Changes to a minibinder against ribosome-binding factor A

The binder covered a surface of ribosome-binding factor A where the open edge of a β-sheet runs beside a helix bearing both leucines and basic residues. From there it reached across a methionine on the sheet toward the target's C-terminal helix. The binder had 74 residues, with two strands followed by two helices. All structures here were computed, and every verdict on binding came from a prediction rather than a measurement.

Target sequence: MANSRRVSRISSLIKREISNMLLFDIKDDRVGAGMISITNVYLSGDLQHVKIFVSIYGTEELQLETMQGLRSSEGYVRKELAQRIRLRRAPDVQFFQDHSIEKGNEMLHLLNELRDTDTTEQDASSLI

Starting binder: QRRLVQIDLDDGGVDLFIPLSKKEYKKYRKNRKKVEKVFKKVRKLFKKYGGKKKKVLKELLLFAYKEIMKVLNQ

Here is the predicted structure of the unmutated complex.
């Protein structure tokens, strides 16, 4: 079992490498269907289980498409993490969707439609 | 193929990823300094509003998307 400092350091490296894979290496075009927030990366104390938590913003169809792309990429991510982080064994990798913000996803869809159709803008900027 | 643009919010483990079409990504590359100013503002808001709360992340993503699109469509 690795100590908590080592687990924390490796978790940070894993988050960085997953981010790089999303930006440059994962070829599944479904991964870019929705907007993604990586909210947490957990690494087990034995370094054998990686859990990647994501929030996905978009329509239900875009969320499903994005998660299908991520899940299809789990094997690739597992292989690449073992090589990039230099672990003795490739950890199991799972993507989990955080479903707590379902009602907000329709706002993202509406914003995209307003950009595409050039309809009257509604002031969604008040959200900040 | 769509390309993702990353907003790295902090070493606390949170990133935002915004997909851009090929055309939008080309404009992003030409306007990187302006877009980086948006990123700095998003990071400042993340720090101000307490980090990983999901309501905050949703609002930041909506804000970032809108501000990036303003830059890309000018």
């Amino acid at each position: 079992m690795a100590n908590s400092r080592r687990v924390s350091r490796i978790s940070s490296l894993i988050k960085r490498e997953i981010s790089n894979m999303l930006l440059f290496d994962i070829k599944d075009d479904r991964v870019g269907a929705g907007m993604i927030s990586i909210t947490n990366v957990y690494l087990s104390g034995d370094l054998q289980h990686v859990k990647i938590f994501v929030s996905i913003y978009g329509t239900e169809e875009l969320q499903l498409e994005t998660m299908q792309g991520l899940r299809s990429s789990e094997g690739y991510v597992r292989k690449e993490l073992a090589q990039r982080i230099r672990l003795r064994r490739a950890p199991d990798v799972q993507f989990f969707q955080d479903h707590s913000i379902e009602k907000g996803n329709e706002m993202l869809h509406l914003l995209n439609e307003l950009r595409d159709t050039d309809t009257t803008e509604q002031d969604a900027s008040s959200l900040i | 193929q769509r390309r993702l643009v990353q907003i790295d919010l902090d070493d606390g483990g949170v990133d935002l990823f915004i997909p851009l079409s090929k055309k939008e990504y080309k404009k992003y590359r030409k306007n990187r300094k302006k877009v980086e100013k948006v990123f700095k503002k998003v990071r400042k808001l993340f720090k101000k509003y307490g980090g990983k709360k999901k309501k905050v992340l949703k609002e930041l993503l909506l804000f970032a998307y809108k501000e990036i699109m303003k830059v890309l469509n000018q």

In the starting model, the binder's second strand paired with the sheet edge through backbone hydrogen bonds, from binder Asp15 to target Ile38 and from binder Phe17 to target Ile36. The binder's second helix lay over target Met35, Tyr57 and Ile101, and its Lys54 formed a salt bridge with target Asp98.

The first mutant, Y65R, replaced a tyrosine on the binder's second helix that rested on target Met35. Computed binding stayed about level. The arginine also lay against Met35, which suggested that its long aliphatic stem could stand in for the ring. The starting binder remained the best design so far.

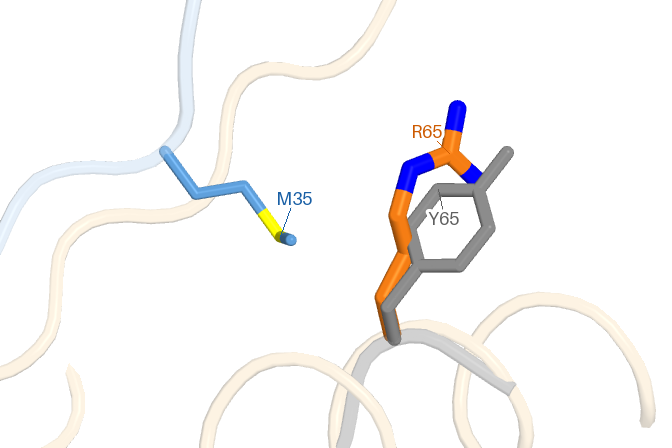
Y65R beside target Met35, with the old side chain in gray, the new one in orange and the target in blue. In every panel, a dashed line is a polar contact in that particular model; the description keeps to bonds found in a majority of the models.

Next came P19L+M69K. Binder Pro19, on the second strand, sat against target Gly32, Gly34 and Met35, while Met69 on the binder's second helix had no lasting contact. Computed binding went down sharply, and the model could not place the binder reliably. A compact proline may suit this close approach to the target's backbone better than leucine does, but the two changes were not separated.

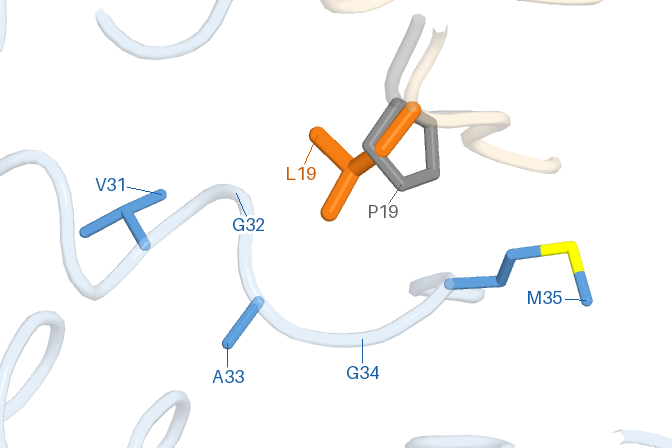
P19L, overlaid on the earlier design's pose, with target residues Val31 through Met35.

D15F+F17Y changed both residues that paired with the sheet edge. Binder Asp15 had a salt bridge to target Lys15 and hydrogen bonds to Ser19, Ser37 and Ile38. Binder Phe17 lay among target Ser19, Leu22, Leu23, Ile36 and Ile38. This mutant was less likely to bind, by the model. The strand pairing survived, and Tyr17 kept the old ring's contacts while adding a hydrogen bond to the backbone of target Ser19. Binder Glu59 and Leu62 also reached the target's C-terminal helix. Phe15, however, only leaned on Ser19 and offered Lys15 no partner. Either the lost polar contacts or a hydroxyl in a mostly nonpolar pocket could have been responsible.

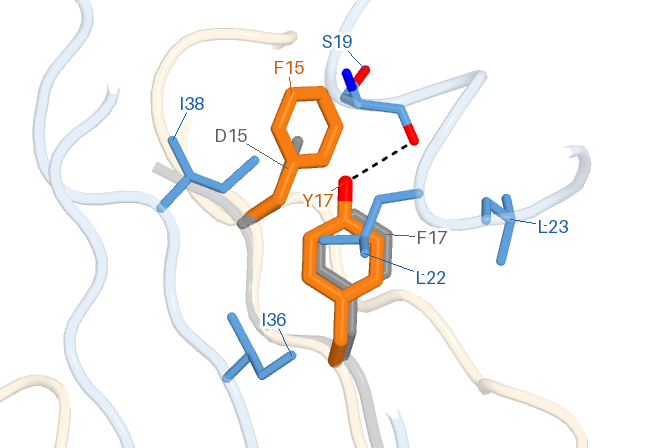
D15F+F17Y with target Ser19, Leu22, Leu23, Ile36 and Ile38.

Q1L+R2N+V14I+F17N combined a change at that pocket residue with three others. Binder Gln1 had brushed target Lys27 and Asp29, binder Arg2 had hydrogen-bonded to target Asp29 and Gly32, and binder Val14 had grazed target Lys15, Ser37 and Ile38. Computed binding fell steeply, leaving no trustworthy model of the complex. A small polar asparagine in place of Phe17 seemed the likeliest cause, though the other changes could have contributed.

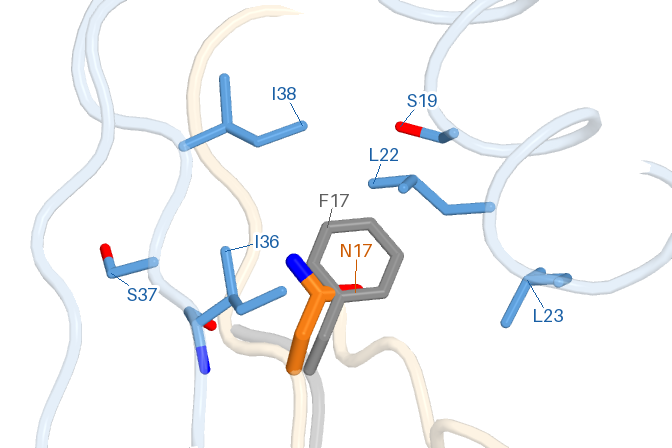
F17N, overlaid on the earlier design's pose, with target Ser19, Leu22, Leu23 and Ile36 through Ile38.

In F17M+I18A, the binder's pocket phenylalanine changed along with its neighbor Ile18, which had touched target Met35. The model rated this mutant far less likely to bind and found no dependable placement for it. Both new residues were nonpolar, so hydrophobic character alone was apparently insufficient on this strand. The ring's shape, the isoleucine's bulk or both may have been needed.

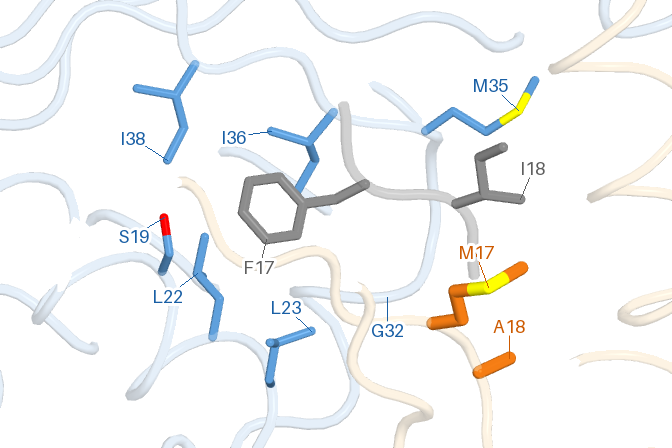
F17M+I18A, overlaid on the earlier design's pose, with target residues including Leu22, Leu23, Met35, Ile36 and Ile38.

N73E put a negative charge near the end of the binder's second helix, where Asn73 had no regular partner on the target. Computed binding hardly moved. The glutamate found no partner either, as might be expected outside the interface.

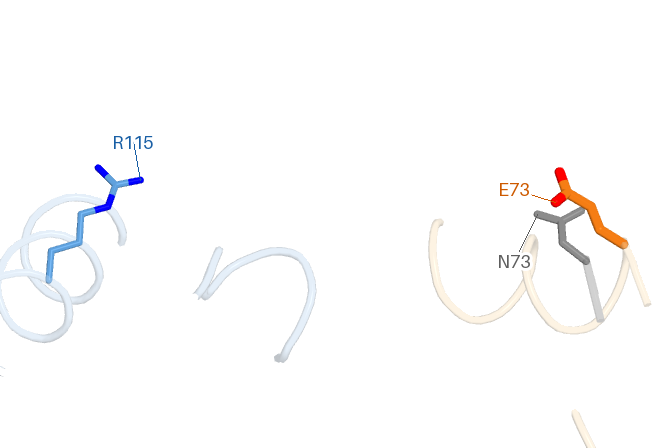
N73E with target Arg115.

Q1Y+R2W placed two aromatic residues at the binder's N-terminus, replacing the lightly engaged Gln1 and the Arg2 that bonded to target Asp29 and Gly32. By the model, the mutant was about as likely to bind as before. The binder shifted, with Tyr1 settling on Asp29 and Gly32 while Trp2 made no lasting contact. The new packing may have offset the lost hydrogen bonds, or this end may have contributed little.

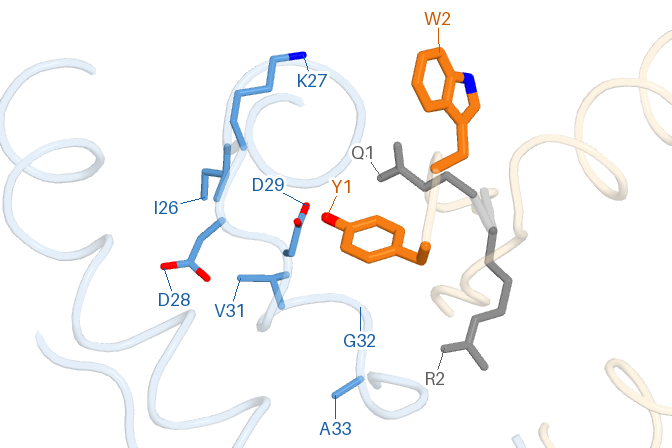
Q1Y+R2W with target residues including Lys27, Asp29, Val31 and Gly32.

L4Y enlarged a leucine on the binder's first strand that touched target Leu22. Computed binding was essentially unchanged. The tyrosine reached target Leu22, Val31, Gly32 and Ile36 and hydrogen-bonded to the backbone of Val31 and Gly34. The contacts did not explain why this fuller fit brought no gain.

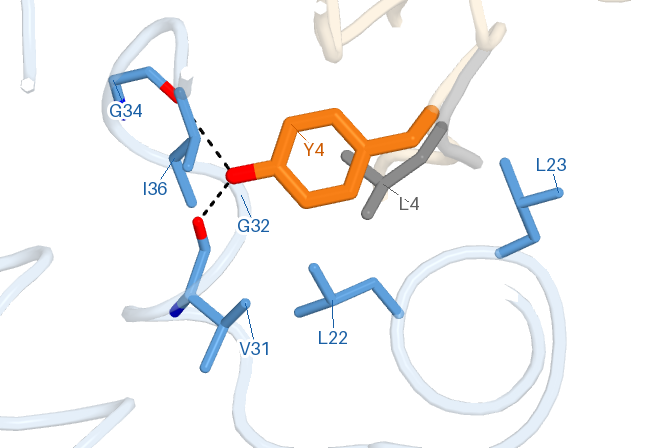
L4Y with target Leu22, Leu23, Val31, Gly32, Gly34 and Ile36.

F17P changed only binder Phe17, which filled the pocket between helix and sheet and paired with target Ile36. Computed binding went down a long way, and no reliable complex emerged. Proline lacks both the aromatic ring and the backbone NH used in strand pairing, so it probably disrupted packing and hydrogen bonding together.

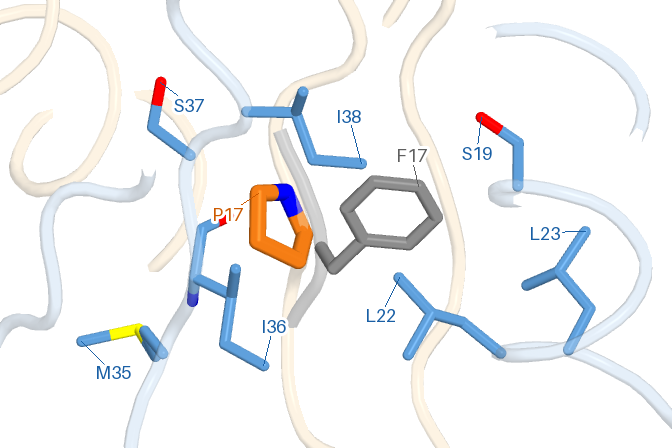
F17P, overlaid on the earlier design's pose, with target Ser19, Leu22, Leu23 and Met35 through Ile38.

E59Q+L61I altered the binder's second helix, where Glu59 had no stable contact and Leu61 touched target Met35. The predicted chance of binding stayed much the same. In a shifted pose, Ile61 met target Met35 and Tyr57, and Gln59 met target Leu127, while binder Asp15 lost its salt bridge to target Lys15. The gains and the loss may have cancelled.

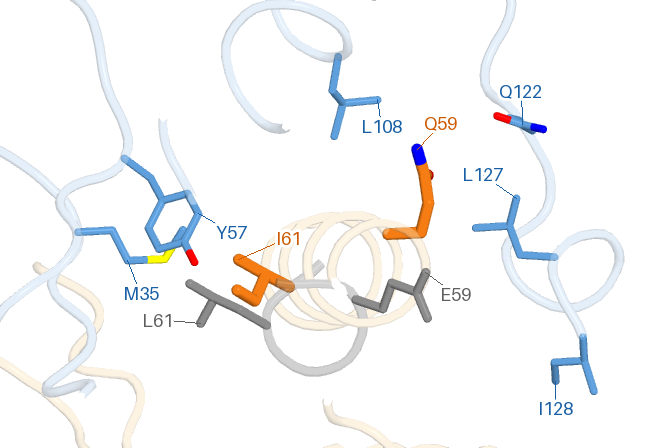
E59Q+L61I with target residues including Met35, Tyr57, Leu108 and Leu127.

K66P put a proline into the same helix, replacing a lysine that only skimmed target Asp123. Computed binding held steady. Pro66 made no persistent contact. Proline usually strains a helix, but any such cost did not show in the prediction at this peripheral site.

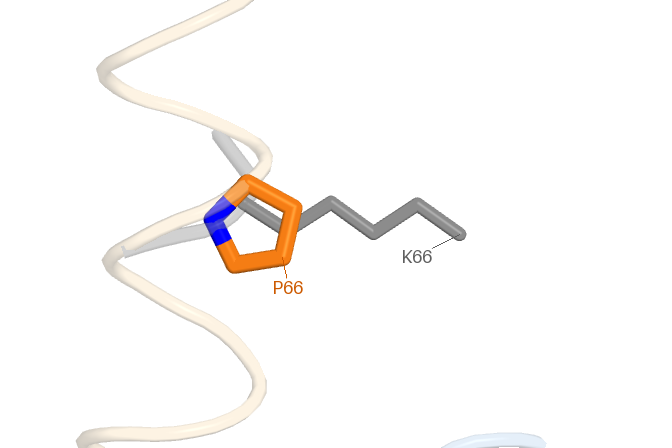
K66P, with no target residue near enough to be drawn.

L4Y+L60F+L62T+F63M joined the earlier change at binder Leu4, next to target Leu22, with three at second-helix positions that lacked steady contacts. Computed binding went down. Tyr4 made much the same contacts as it had alone, Phe60 reached target Leu110, and Met63 reached target Leu111 and Leu114. The binder shifted, however, and although its Leu16 gained target Met35, its Leu61 lost that contact. Its Asp15 also lost the hydrogen bond to target Ser19, and its Lys54 the salt bridge to target Asp98. Since L4Y alone had been neutral, the helix changes were probably involved, perhaps by drawing the binder away from useful polar contacts.

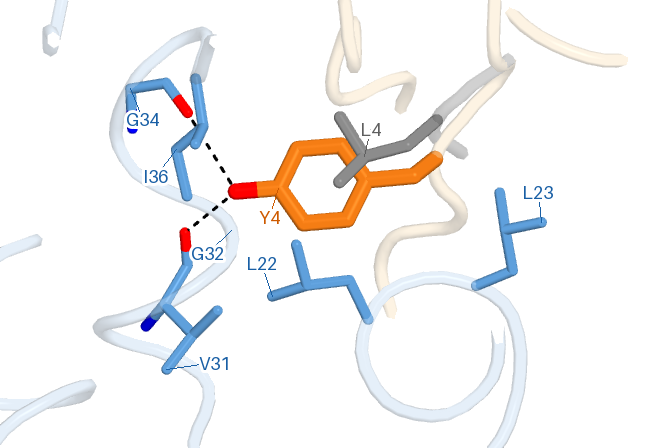
L4Y in the combined mutant, with target Leu22, Leu23, Val31, Gly32, Gly34 and Ile36.

L62F enlarged one of those helix residues, binder Leu62, which had no consistent contact with the target. The model found binding neither more nor less likely. The new ring lay against target Tyr57, apparently adding little, and the starting binder was still the best design so far.

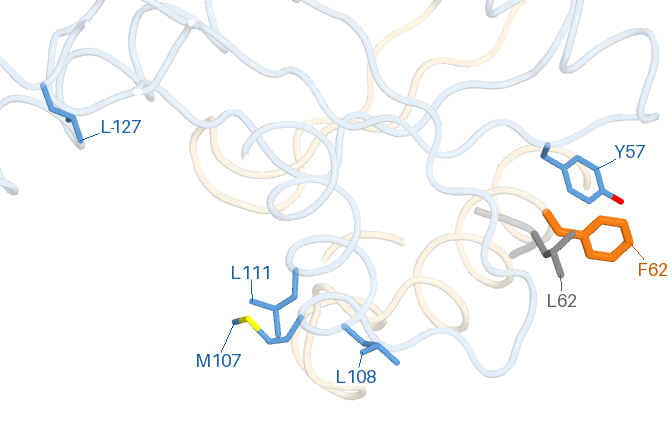
L62F with target Tyr57, Met107, Leu108, Leu111 and Leu127.

L61Q gave a polar side chain to a position on the binder's second helix where leucine had rested on target Met35. Computed binding went up. Gln61 kept that packing and added hydrogen bonds to the backbone of target Met35 and Ile36. Elsewhere, binder Leu57 and Tyr65 reached target Ile101 and Leu127 respectively, while binder Asp15 lost its bond to target Ser37 and binder Pro19 its contact with target Gly34. The amide probably satisfied backbone groups that neither leucine nor isoleucine could bond to. L61Q was carried forward as the best design so far.

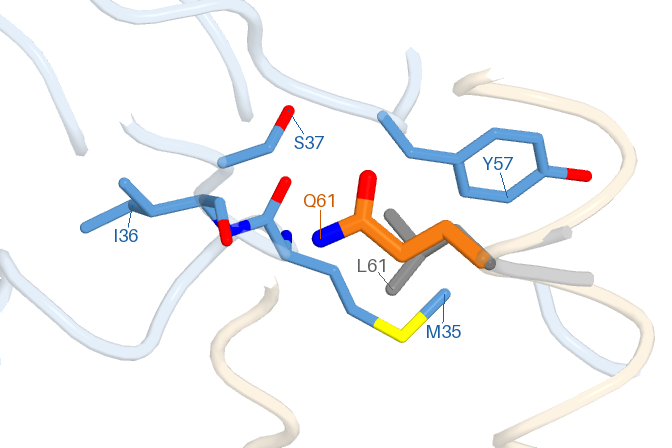
L61Q with target Met35, Ile36, Ser37 and Tyr57.

On that background, L45R replaced a leucine in the binder's first helix that touched target Leu110 and Leu114. There was no clear change in computed binding. Arg45 made no lasting contact, and the pose shifted. Among other rearrangements, binder Gln61 lost its bond to target Ile36 while binder Asp15 regained the one to target Ser37. The leucine's packing seemed dispensable, and the change was not kept.

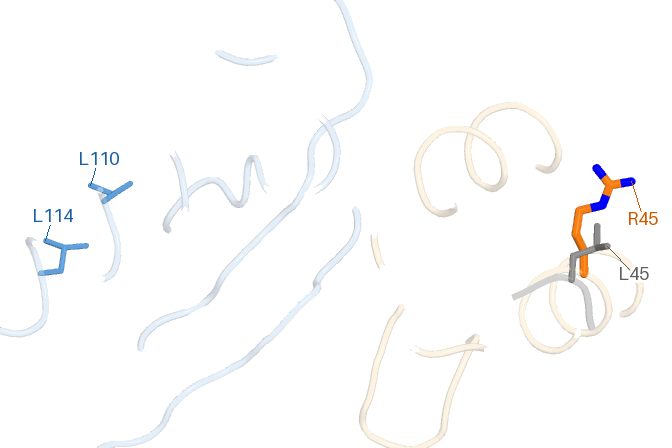
L45R with target Leu110 and Leu114.

Q6E+D15S moved a negative charge from the binder's second strand to its first. Gln6 had touched target Leu23, and Asp15 had bonded to target Lys15 and Ser19 as well as pairing with Ile38. The mutant was more likely to bind, by the model. Glu6 stayed against Leu23 and took over both the salt bridge to Lys15 and the hydrogen bond to Ser19. Binder Ser15 kept the backbone pairing and hydrogen-bonded to target Lys15, which also gained a salt bridge from binder Asp8. Farther away, binder Tyr49 met target Met107, and binder Arg2 loosened its hold on target Asp29 and Gly32. A fuller polar network around the lysine plausibly explained the gain, though neither change was tested alone. Both joined L61Q in the best design so far.

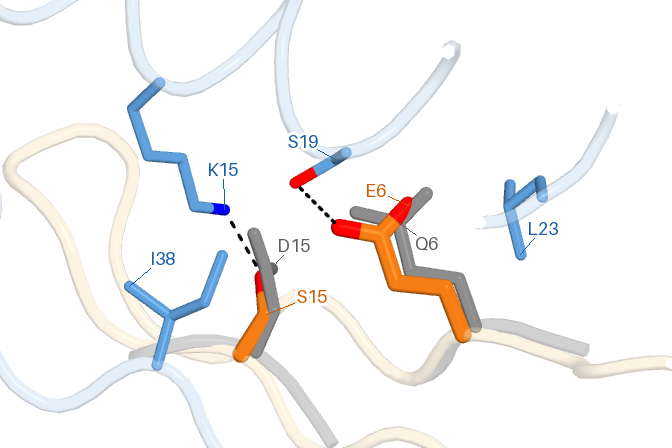
Q6E+D15S with target Lys15, Ser19, Leu23 and Ile38.

R2I+V5I+K58Q+E59P changed two regions of the binder. Near the N-terminus, Arg2 had bonded to the backbone of target Gly32, and Val5 had grazed target Leu23. On the second helix, Lys58 lay on target Tyr57 and Ile101, and Glu59 by now touched target Leu108 and Leu111. Computed binding rose, and all four changes were kept. Ile2 rested on target Asp29 and bonded to it through its own backbone, while Ile5 and Gln58 kept their predecessors' contacts. Pro59 nestled against target Met107, Leu110 and Leu111. Binder Gln61 gained a hydrogen bond to target Ser37, and binder Val56 moved from target Met107 to Leu110, while binder Tyr49 and Phe63 lost target Met107 and Leu111 respectively. Replacing a charge with a compact nonpolar ring on this hydrophobic patch may have helped, but no single change could be credited.

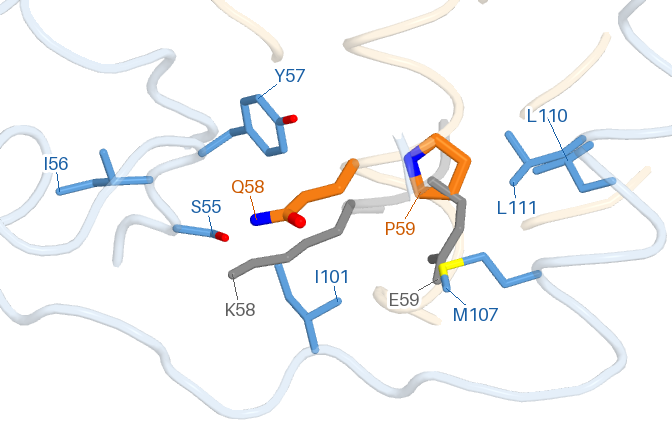
K58Q+E59P with target residues including Tyr57, Ile101, Met107, Leu110 and Leu111.

That mutant was the best design overall. It carried R2I+V5I+Q6E+D15S+K58Q+E59P+L61Q, its computed binding was far above that of the start, and its interface was predicted with confidence.

Final binder: QIRLIEIDLDDGGVSLFIPLSKKEYKKYRKNRKKVEKVFKKVRKLFKKYGGKKKKVLQPLQLFAYKEIMKVLNQ

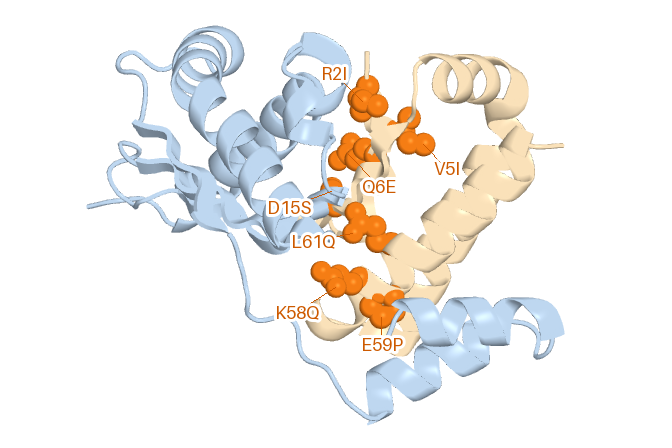
The final complex, with the target in pale blue, the binder in pale orange and the side chains that differ from the start as orange spheres.

Taken together, the predictions favored a binder strand paired with the target's sheet edge, with binder Gly13, Ser15 and Phe17 bonding backbone to backbone with target Asn40, Ile38 and Ile36. They favored phenylalanine at binder position 17, in the pocket lined by target Leu22, Leu23, Ile36 and Ile38. Every mutant that replaced it fared worse, although only proline was tested alone. Beside the pocket, target Lys15 and Arg16 were best matched by acidic side chains at binder positions 6 and 8, with a small polar residue at 15.

On the binder's second helix, the best-supported preference was glutamine at 61, which could both lie on target Met35 and hydrogen-bond to the sheet edge. The favored design also kept binder Lys54 opposite target Asp98 and set nonpolar residues at 56, 59 and 63 against the target's C-terminal helix. Extra contacts from aromatic residues at binder positions 4 and 62 brought no predicted benefit. The predictions argued against disrupting position 17 and, on the weaker evidence of combined changes, against replacing binder Pro19 with leucine, trimming binder Ile18, or adding hydrophobic contacts at the expense of the polar bonds to target Lys15, Ser19 and Asp98.